Biochemist: What surface does this minibinder cover on its target, a retrotransposon Copia-like N-terminal domain-containing protein from Nymphaea colorata?

The target sequence is: MQVITLRLTKENYFLWSPAMTMGIAGRGRMAYIDGSNPEPARTSDVWHTWFLEDNQVKTWIVNSVSADIQPLILQKKTARDMWVVLEQMYGQKKTAIRTYQVMKTVYGIRQGNSSVAEYYGALGRA

The 64-residue starting binder is: SFNMPNFKSAREFALWFREEVREFKKELEKDLEEVKDEEEFSKEIKEMLKDVEEVLKEIDRNLQ

Co-folded model of the target and the binder:
């Protein structure tokens, strides 16, 4: 039961994250990844329903990541925890650098072969 | 991150996302032509284009 066919790799989080968000939201489960429906008390009347739905989202996340990445998330308790660790590992938004933008800078520098100092400067700014 | 526009609906999000991915695809195709004689770099761009095509199919399915 794949939500999306794309598998998360270390290099495509910027595609995977919004695509997976689209799929999860389209199935009415956005609250399980955005923090707005956290685990209720174990004694709550809604805990078992929450647990089933959270595990469904966890399964969707696990099935959407490559085998190299699965060990990072298999032991996380909740879908939210899985989502957060993936964001922490691959979603460095405060640098405003996408994986492709870094690759394009590296390829441009290497293709020109005259910009080693610019390459080191770009990495430091990124 | 992408610019996070205010979306009124899931459809508006999907339309915005499709346009962002289409623009990224254009950049990849341009860069692939510039580095096509560099086998290692061409391979990396082609792998990303494969991912881009899969995402565009998913978005189009979502919009139907």
């Amino acid at each position: 039961m794949q939500v999306i066919t794309l598998r998360l790799t270390k290099e495509n989080y910027f595609l995977w994250s919004p695509a997976m968000t689209m799929g999860i939201a389209g199935r009415g489960r956005m609250a399980y990844i955005d923090g707005s429906n956290p685990e209720p008390a174990r004694t709550s009347d809604v805990w078992h329903t929450w647990f089933l739905e959270d595990n469904q989202v966890k399964t969707w996340i696990v099935n959407s990541v490559s085998a190299d990445i699965q060990p990072l998330i298999l032991q996380k308790k909740t879908a939210r925890d899985m989502w957060v660790v993936l964001e922490q590992m691959y979603g460095q938004k405060k640098t405003a650098i996408r994986t492709y933008q870094v690759m394009k800078t590296v390829y441009g520098i290497r293709q020109g072969n005259s910009s080693v100092a610019e390459y080191y400067g770009a990495l430091g700014r990124a | 991150s992408f610019n996070m526009p205010n979306f009124k609906s899931a459809r508006e999000f999907a339309l915005w996302f499709r346009e962002e991915v289409r623009e990224f695809k254009k950049e990849l195709e341009k860069d692939l032509e510039e580095v096509k004689d560099e086998e290692e770099f061409s391979k990396e761009i082609k792998e990303m284009l494969k991912d881009v095509e899969e995402v565009l199919k998913e978005i189009d399915r979502n919009l139907q």

Structural biologist: The binder's two helices lie across a mostly helical surface, including the target's Phe14, Pro18, Met22 and Tyr100, and reach the loop around its Thr5. All structures and outcomes here come from computation, and none reflects a measured affinity.

Biochemist: Let's compare each step with the parent sequence, meaning the best binder up to that point. What does Asn62 to Phe do?

Structural biologist: The modelled interaction gets much stronger. Asn62, on the second helix, rests against the target's Met22, and Phe keeps that contact while reaching Gly26. An aromatic ring probably suits this nonpolar patch better than an amide. The binder also shifts, bringing its Ala10, Ala14 and Glu54 onto the target while its Val55 leaves the target's Ala19. Phe62 is carried forward.

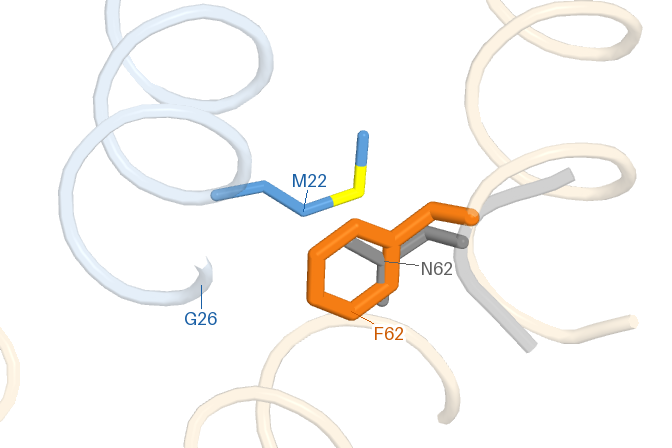
Asn62 to Phe beside the target's Met22 and Gly26, with the old side chain gray, the new one orange and target residues blue. Dashes in these pictures mark polar contacts in a single prediction; the text follows the consensus of the predictions, so the two can differ.

Biochemist: What about Phe41 to Arg?

Structural biologist: That is computed to be strongly unfavorable. Phe41, on the second helix, lies against the target's Tyr100 and Ile109, whereas the Arg variant cannot be placed reliably. A charged group may be a poor substitute for a ring between those neighbors.

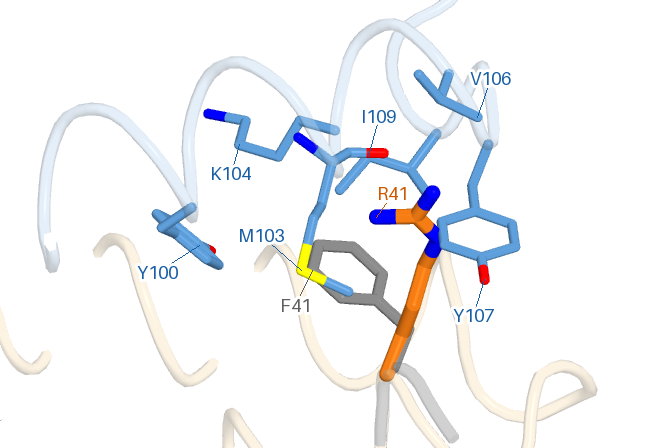
Phe41 to Arg, overlaid on the parent's pose, near the target's Tyr100, Tyr107 and Ile109.

Biochemist: And Phe13 to Val, on the first helix?

Structural biologist: The variant is far less likely to bind, by the model. Phe13 spans the target's Pro18, Thr21 and Met22, and with Val no dependable arrangement emerges. Val is still hydrophobic, but presumably too short to cover that patch.

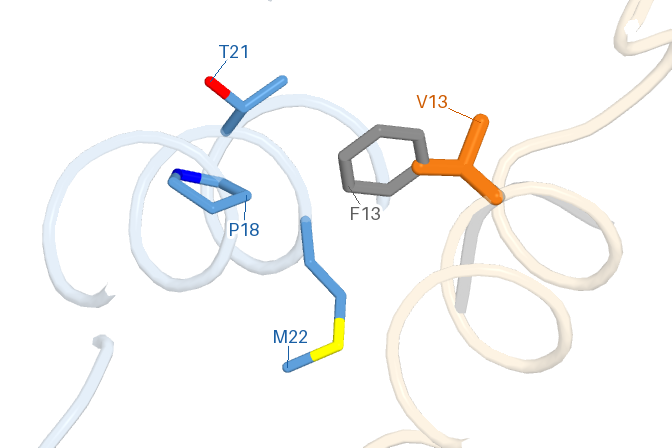
Phe13 to Val, overlaid on the parent's pose, with the target's Pro18, Thr21 and Met22.

Biochemist: How does Asp31 to Arg fare?

Structural biologist: The modelled interaction gets weaker. Asp31, on the first helix, hydrogen-bonds to the target's Tyr100, touches Ile109 and forms a salt bridge with Lys104. Arg only grazes the target's Tyr119, and the binder shifts. Reversing the charge beside a lysine likely turns attraction into repulsion.

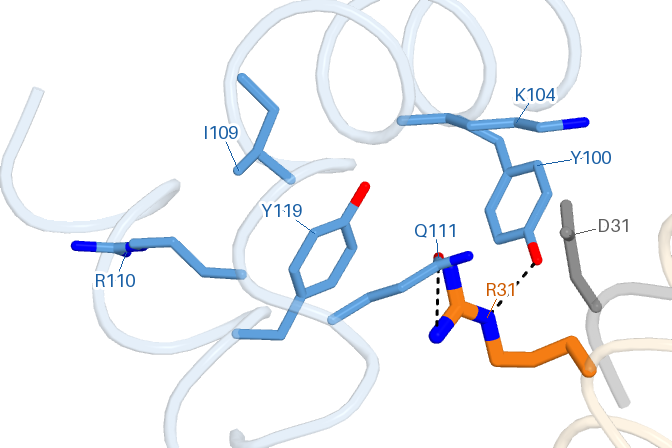
Asp31 to Arg with the target's Tyr100, Lys104, Ile109 and Tyr119.

Biochemist: What happens with Phe41 to Ala?

Structural biologist: Binding becomes much less likely, by the model. The complex is too uncertain to show what becomes of the contacts with the target's Tyr100 and Ile109. Since Ala adds no charge, losing the ring seems costly in itself.

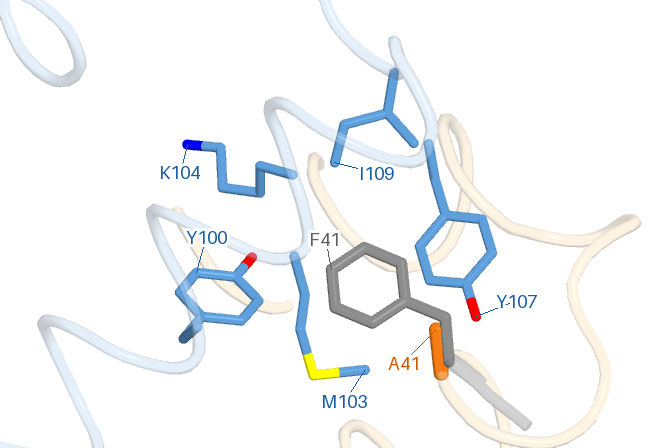
Phe41 to Ala, overlaid on the parent's pose, near the target's Tyr100, Met103 and Ile109.

Biochemist: And Glu34 to Pro?

Structural biologist: This replacement is computed to be highly unfavorable. Glu34 only brushes the target's Arg110, and Pro makes no lasting contact. Proline lacks the backbone amide hydrogen that helices rely on, so it may distort the first helix. Consistent with that, the binder moves and its Phe24 loses the target's Ile97.

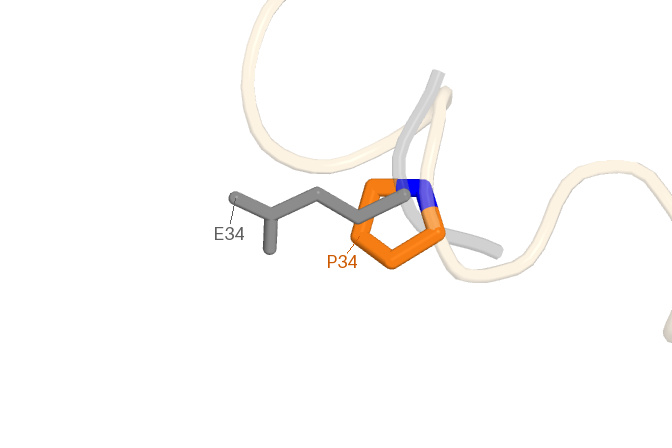
Glu34 to Pro, with the parent overlaid on the new pose and no target residue close enough to draw.

Biochemist: What does Ala14 to Phe do?

Structural biologist: The modelled interaction gets far weaker. The binder's Ala14, on the first helix, sits against the target's Met22, and with Phe there the binder has no convincing placement. A space that fits a methyl group probably cannot take a ring.

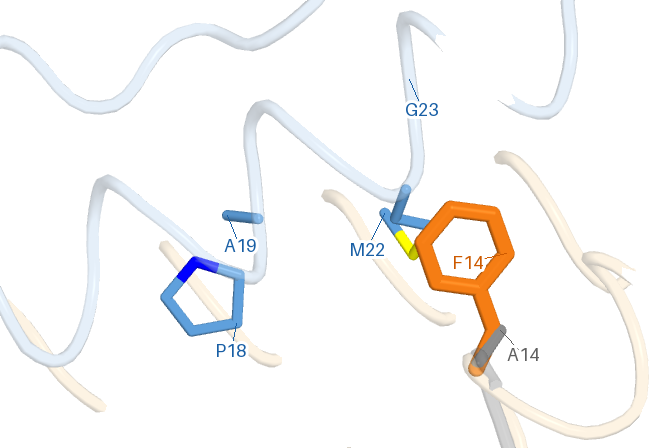
Ala14 to Phe, overlaid on the parent's pose, by the target's Pro18, Ala19, Met22 and Gly23.

Biochemist: How about Phe41 to Leu?

Structural biologist: It is computed to be very unfavorable. Where Phe meets the target's Tyr100 and Ile109, Leu yields no trustworthy complex. Taken with Arg and Ala, this suggests that the position needs the size or flat face of the ring as well as its hydrophobicity.

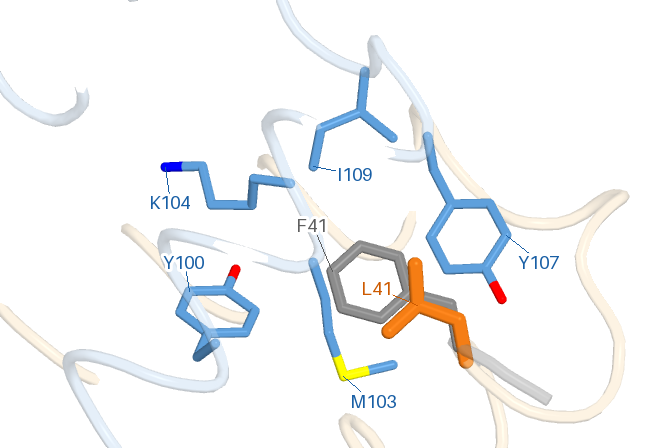
Phe41 to Leu, overlaid on the parent's pose, near the target's Tyr100, Tyr107 and Ile109.

Biochemist: What comes of Leu28 to Arg?

Structural biologist: By the model, that variant is much less likely to bind. Leu28, on the first helix, lightly touches the target's Tyr100, while Arg finds no stable partner and the binder shifts. So light a contact hardly explains the loss, though Leu may also support the binder's own packing.

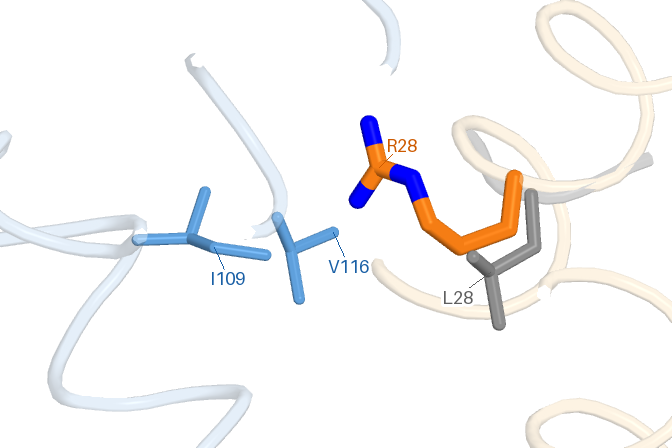
Leu28 to Arg, with the parent overlaid on the new pose, near the target's Ile109 and Val116.

Biochemist: And Glu19 to Lys?

Structural biologist: This step is computed to be favorable. Neither residue at this first-helix position makes a persistent contact with the target, so contacts don't explain the gain. The change in overall charge might contribute. Lys19 joins Phe62 in the parent sequence.

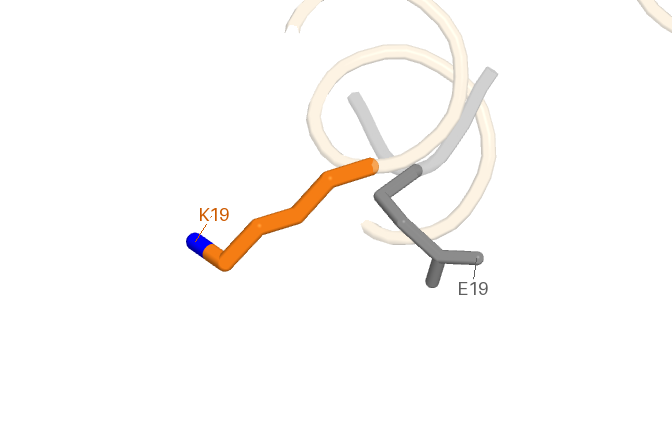
Glu19 to Lys, with no target residue close enough to draw.

Biochemist: What about Val55 to Ile?

Structural biologist: The modelled interaction gets much weaker. Val55, on the second helix, nestles against the target's Leu6, but the Ile variant cannot be positioned with confidence. Ile is just one carbon larger, which suggests a tight fit here.

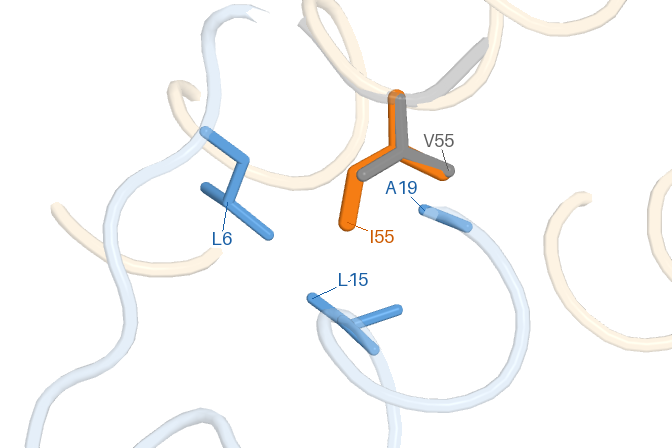
Val55 to Ile, overlaid on the parent's pose, with the target's Leu6, Leu15 and Ala19.

Biochemist: How does Met48 to Val turn out?

Structural biologist: It is computed to be strongly unfavorable. Met48 reaches from the second helix to the target's Phe14, and Val holds no such contact. The binder shifts, and its Asp51 loses a hydrogen bond to the target's Asn12. Methionine's length and flexibility probably bridge a gap that Val cannot.

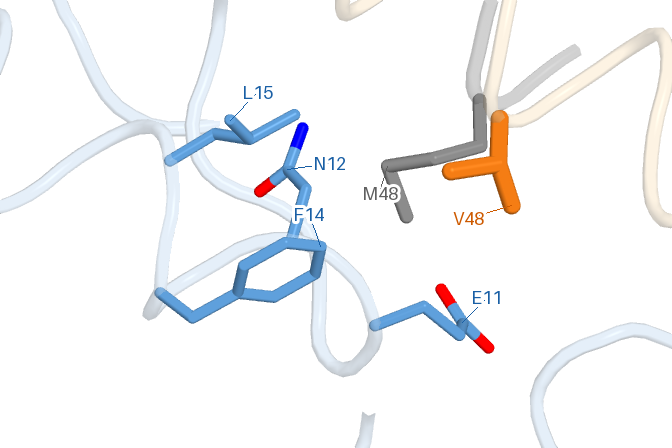
Met48 to Val with the target's Glu11, Asn12, Phe14 and Leu15.

Biochemist: And Phe24 to Ala?

Structural biologist: That design is far less likely to bind, by the model. Phe24 meets the target's Phe14 from the first helix, and Ala loses that contact. The binder also moves, breaking the hydrogen bond from its Asp31 to the target's Tyr100, so the paired rings may help hold the helix in place.

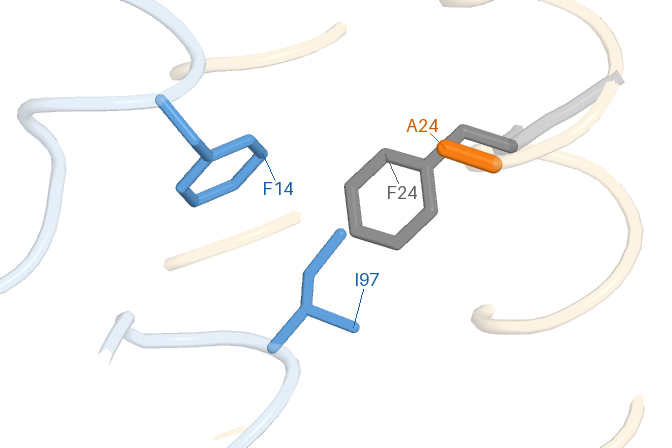
Phe24 to Ala with the target's Phe14 and Ile97.

Biochemist: What does Phe24 to Leu give?

Structural biologist: The modelled interaction again gets far weaker. There is no reliable structure to show whether Leu reaches the target's Phe14 as the ring does. Both replacements point toward a need for a large aromatic side chain here.

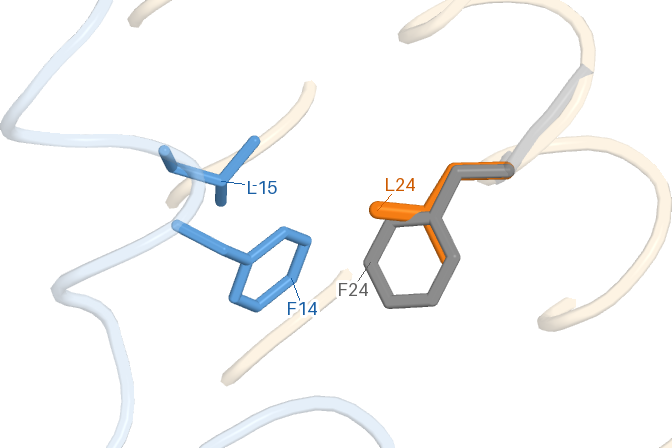
Phe24 to Leu, overlaid on the parent's pose, by the target's Phe14 and Leu15.

Biochemist: How about Glu44 to Trp?

Structural biologist: The variant is more likely to bind, by the model. Glu44, on the second helix, only skims the target's Met103, whereas Trp lies across Ala96, Thr99, Tyr100 and Met103. The binder's Phe24 and Glu27 also gain contact with that tyrosine. The broad indole ring plausibly covers this largely nonpolar surface better than a carboxylate. Trp44 enters the parent sequence.

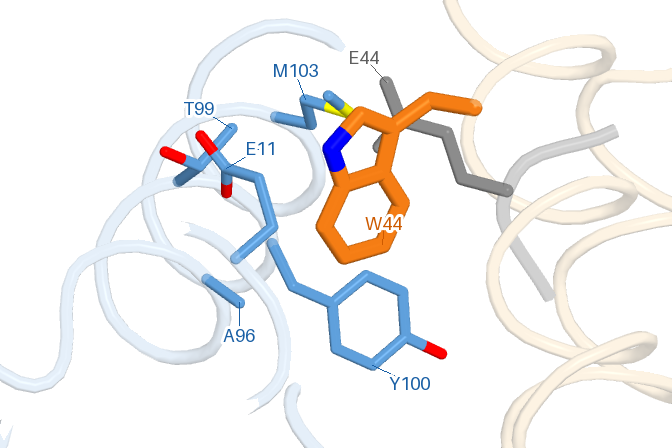
Glu44 to Trp with the target's Ala96, Thr99, Tyr100 and Met103.

Biochemist: And Asp51 to Ala?

Structural biologist: That is computed to be highly unfavorable. Asp51, on the second helix, touches the target's Leu6 and hydrogen-bonds to Asn12. With Ala the binder sits differently altogether, and this position meets the target's Arg98. The hydrogen bond may help set the binder's orientation.

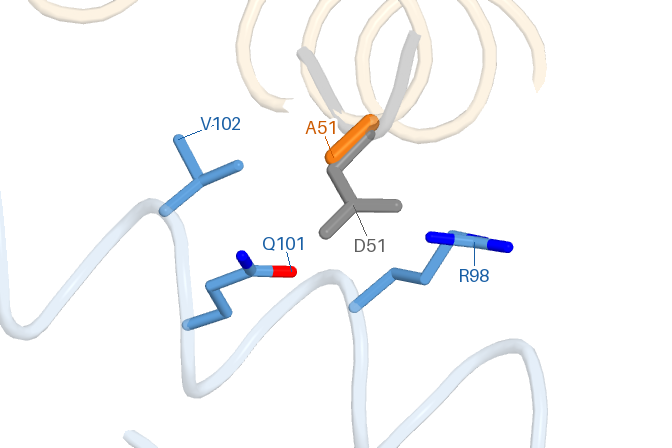
Asp51 to Ala, with the parent overlaid on the new pose, near the target's Arg98, Gln101 and Val102.

Biochemist: Which design ranks highest overall?

Structural biologist: The one combining Asn62 to Phe, Glu19 to Lys and Glu44 to Trp. Its modelled interaction is much stronger than the starting binder's, and its interface is predicted with confidence.

Its sequence is: SFNMPNFKSAREFALWFRKEVREFKKELEKDLEEVKDEEEFSKWIKEMLKDVEEVLKEIDRFLQ

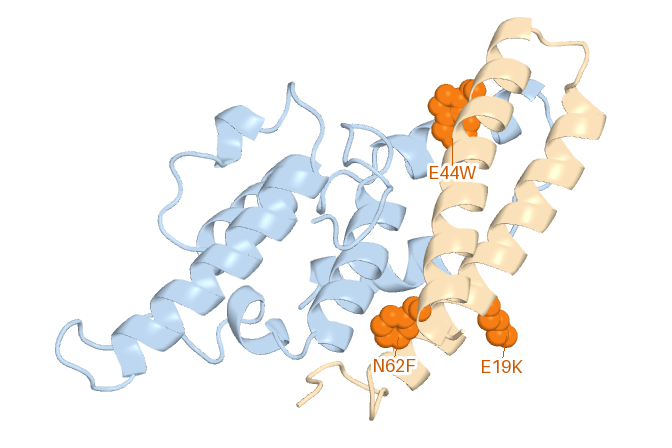
The whole final complex, with the target pale blue, the binder pale orange and the changed side chains Lys19, Trp44 and Phe62 as orange spheres.

Biochemist: So what does this target want from a binder?

Structural biologist: The predictions favor aromatic side chains along both binder helices: Phe13 and Phe62 around the target's Met22, Phe24 against its Phe14, and Phe41 and Trp44 on the helix bearing its Tyr100 and Met103. They also favor a long nonpolar residue at binder position 48, and aspartates at 31 and 51 that make polar contacts with the target's Tyr100, Lys104 and Asn12. Lys is preferred to Glu at binder position 19, for no clear structural reason.

They disfavor trading the rings at 13, 24 and 41 for smaller aliphatic groups, enlarging the binder's Ala14 or Val55, placing Arg at 28, 31 or 41, and putting Pro into the helix at 34. Added bulk seems to help where there is open target surface to cover, and to hurt where a small residue already fits.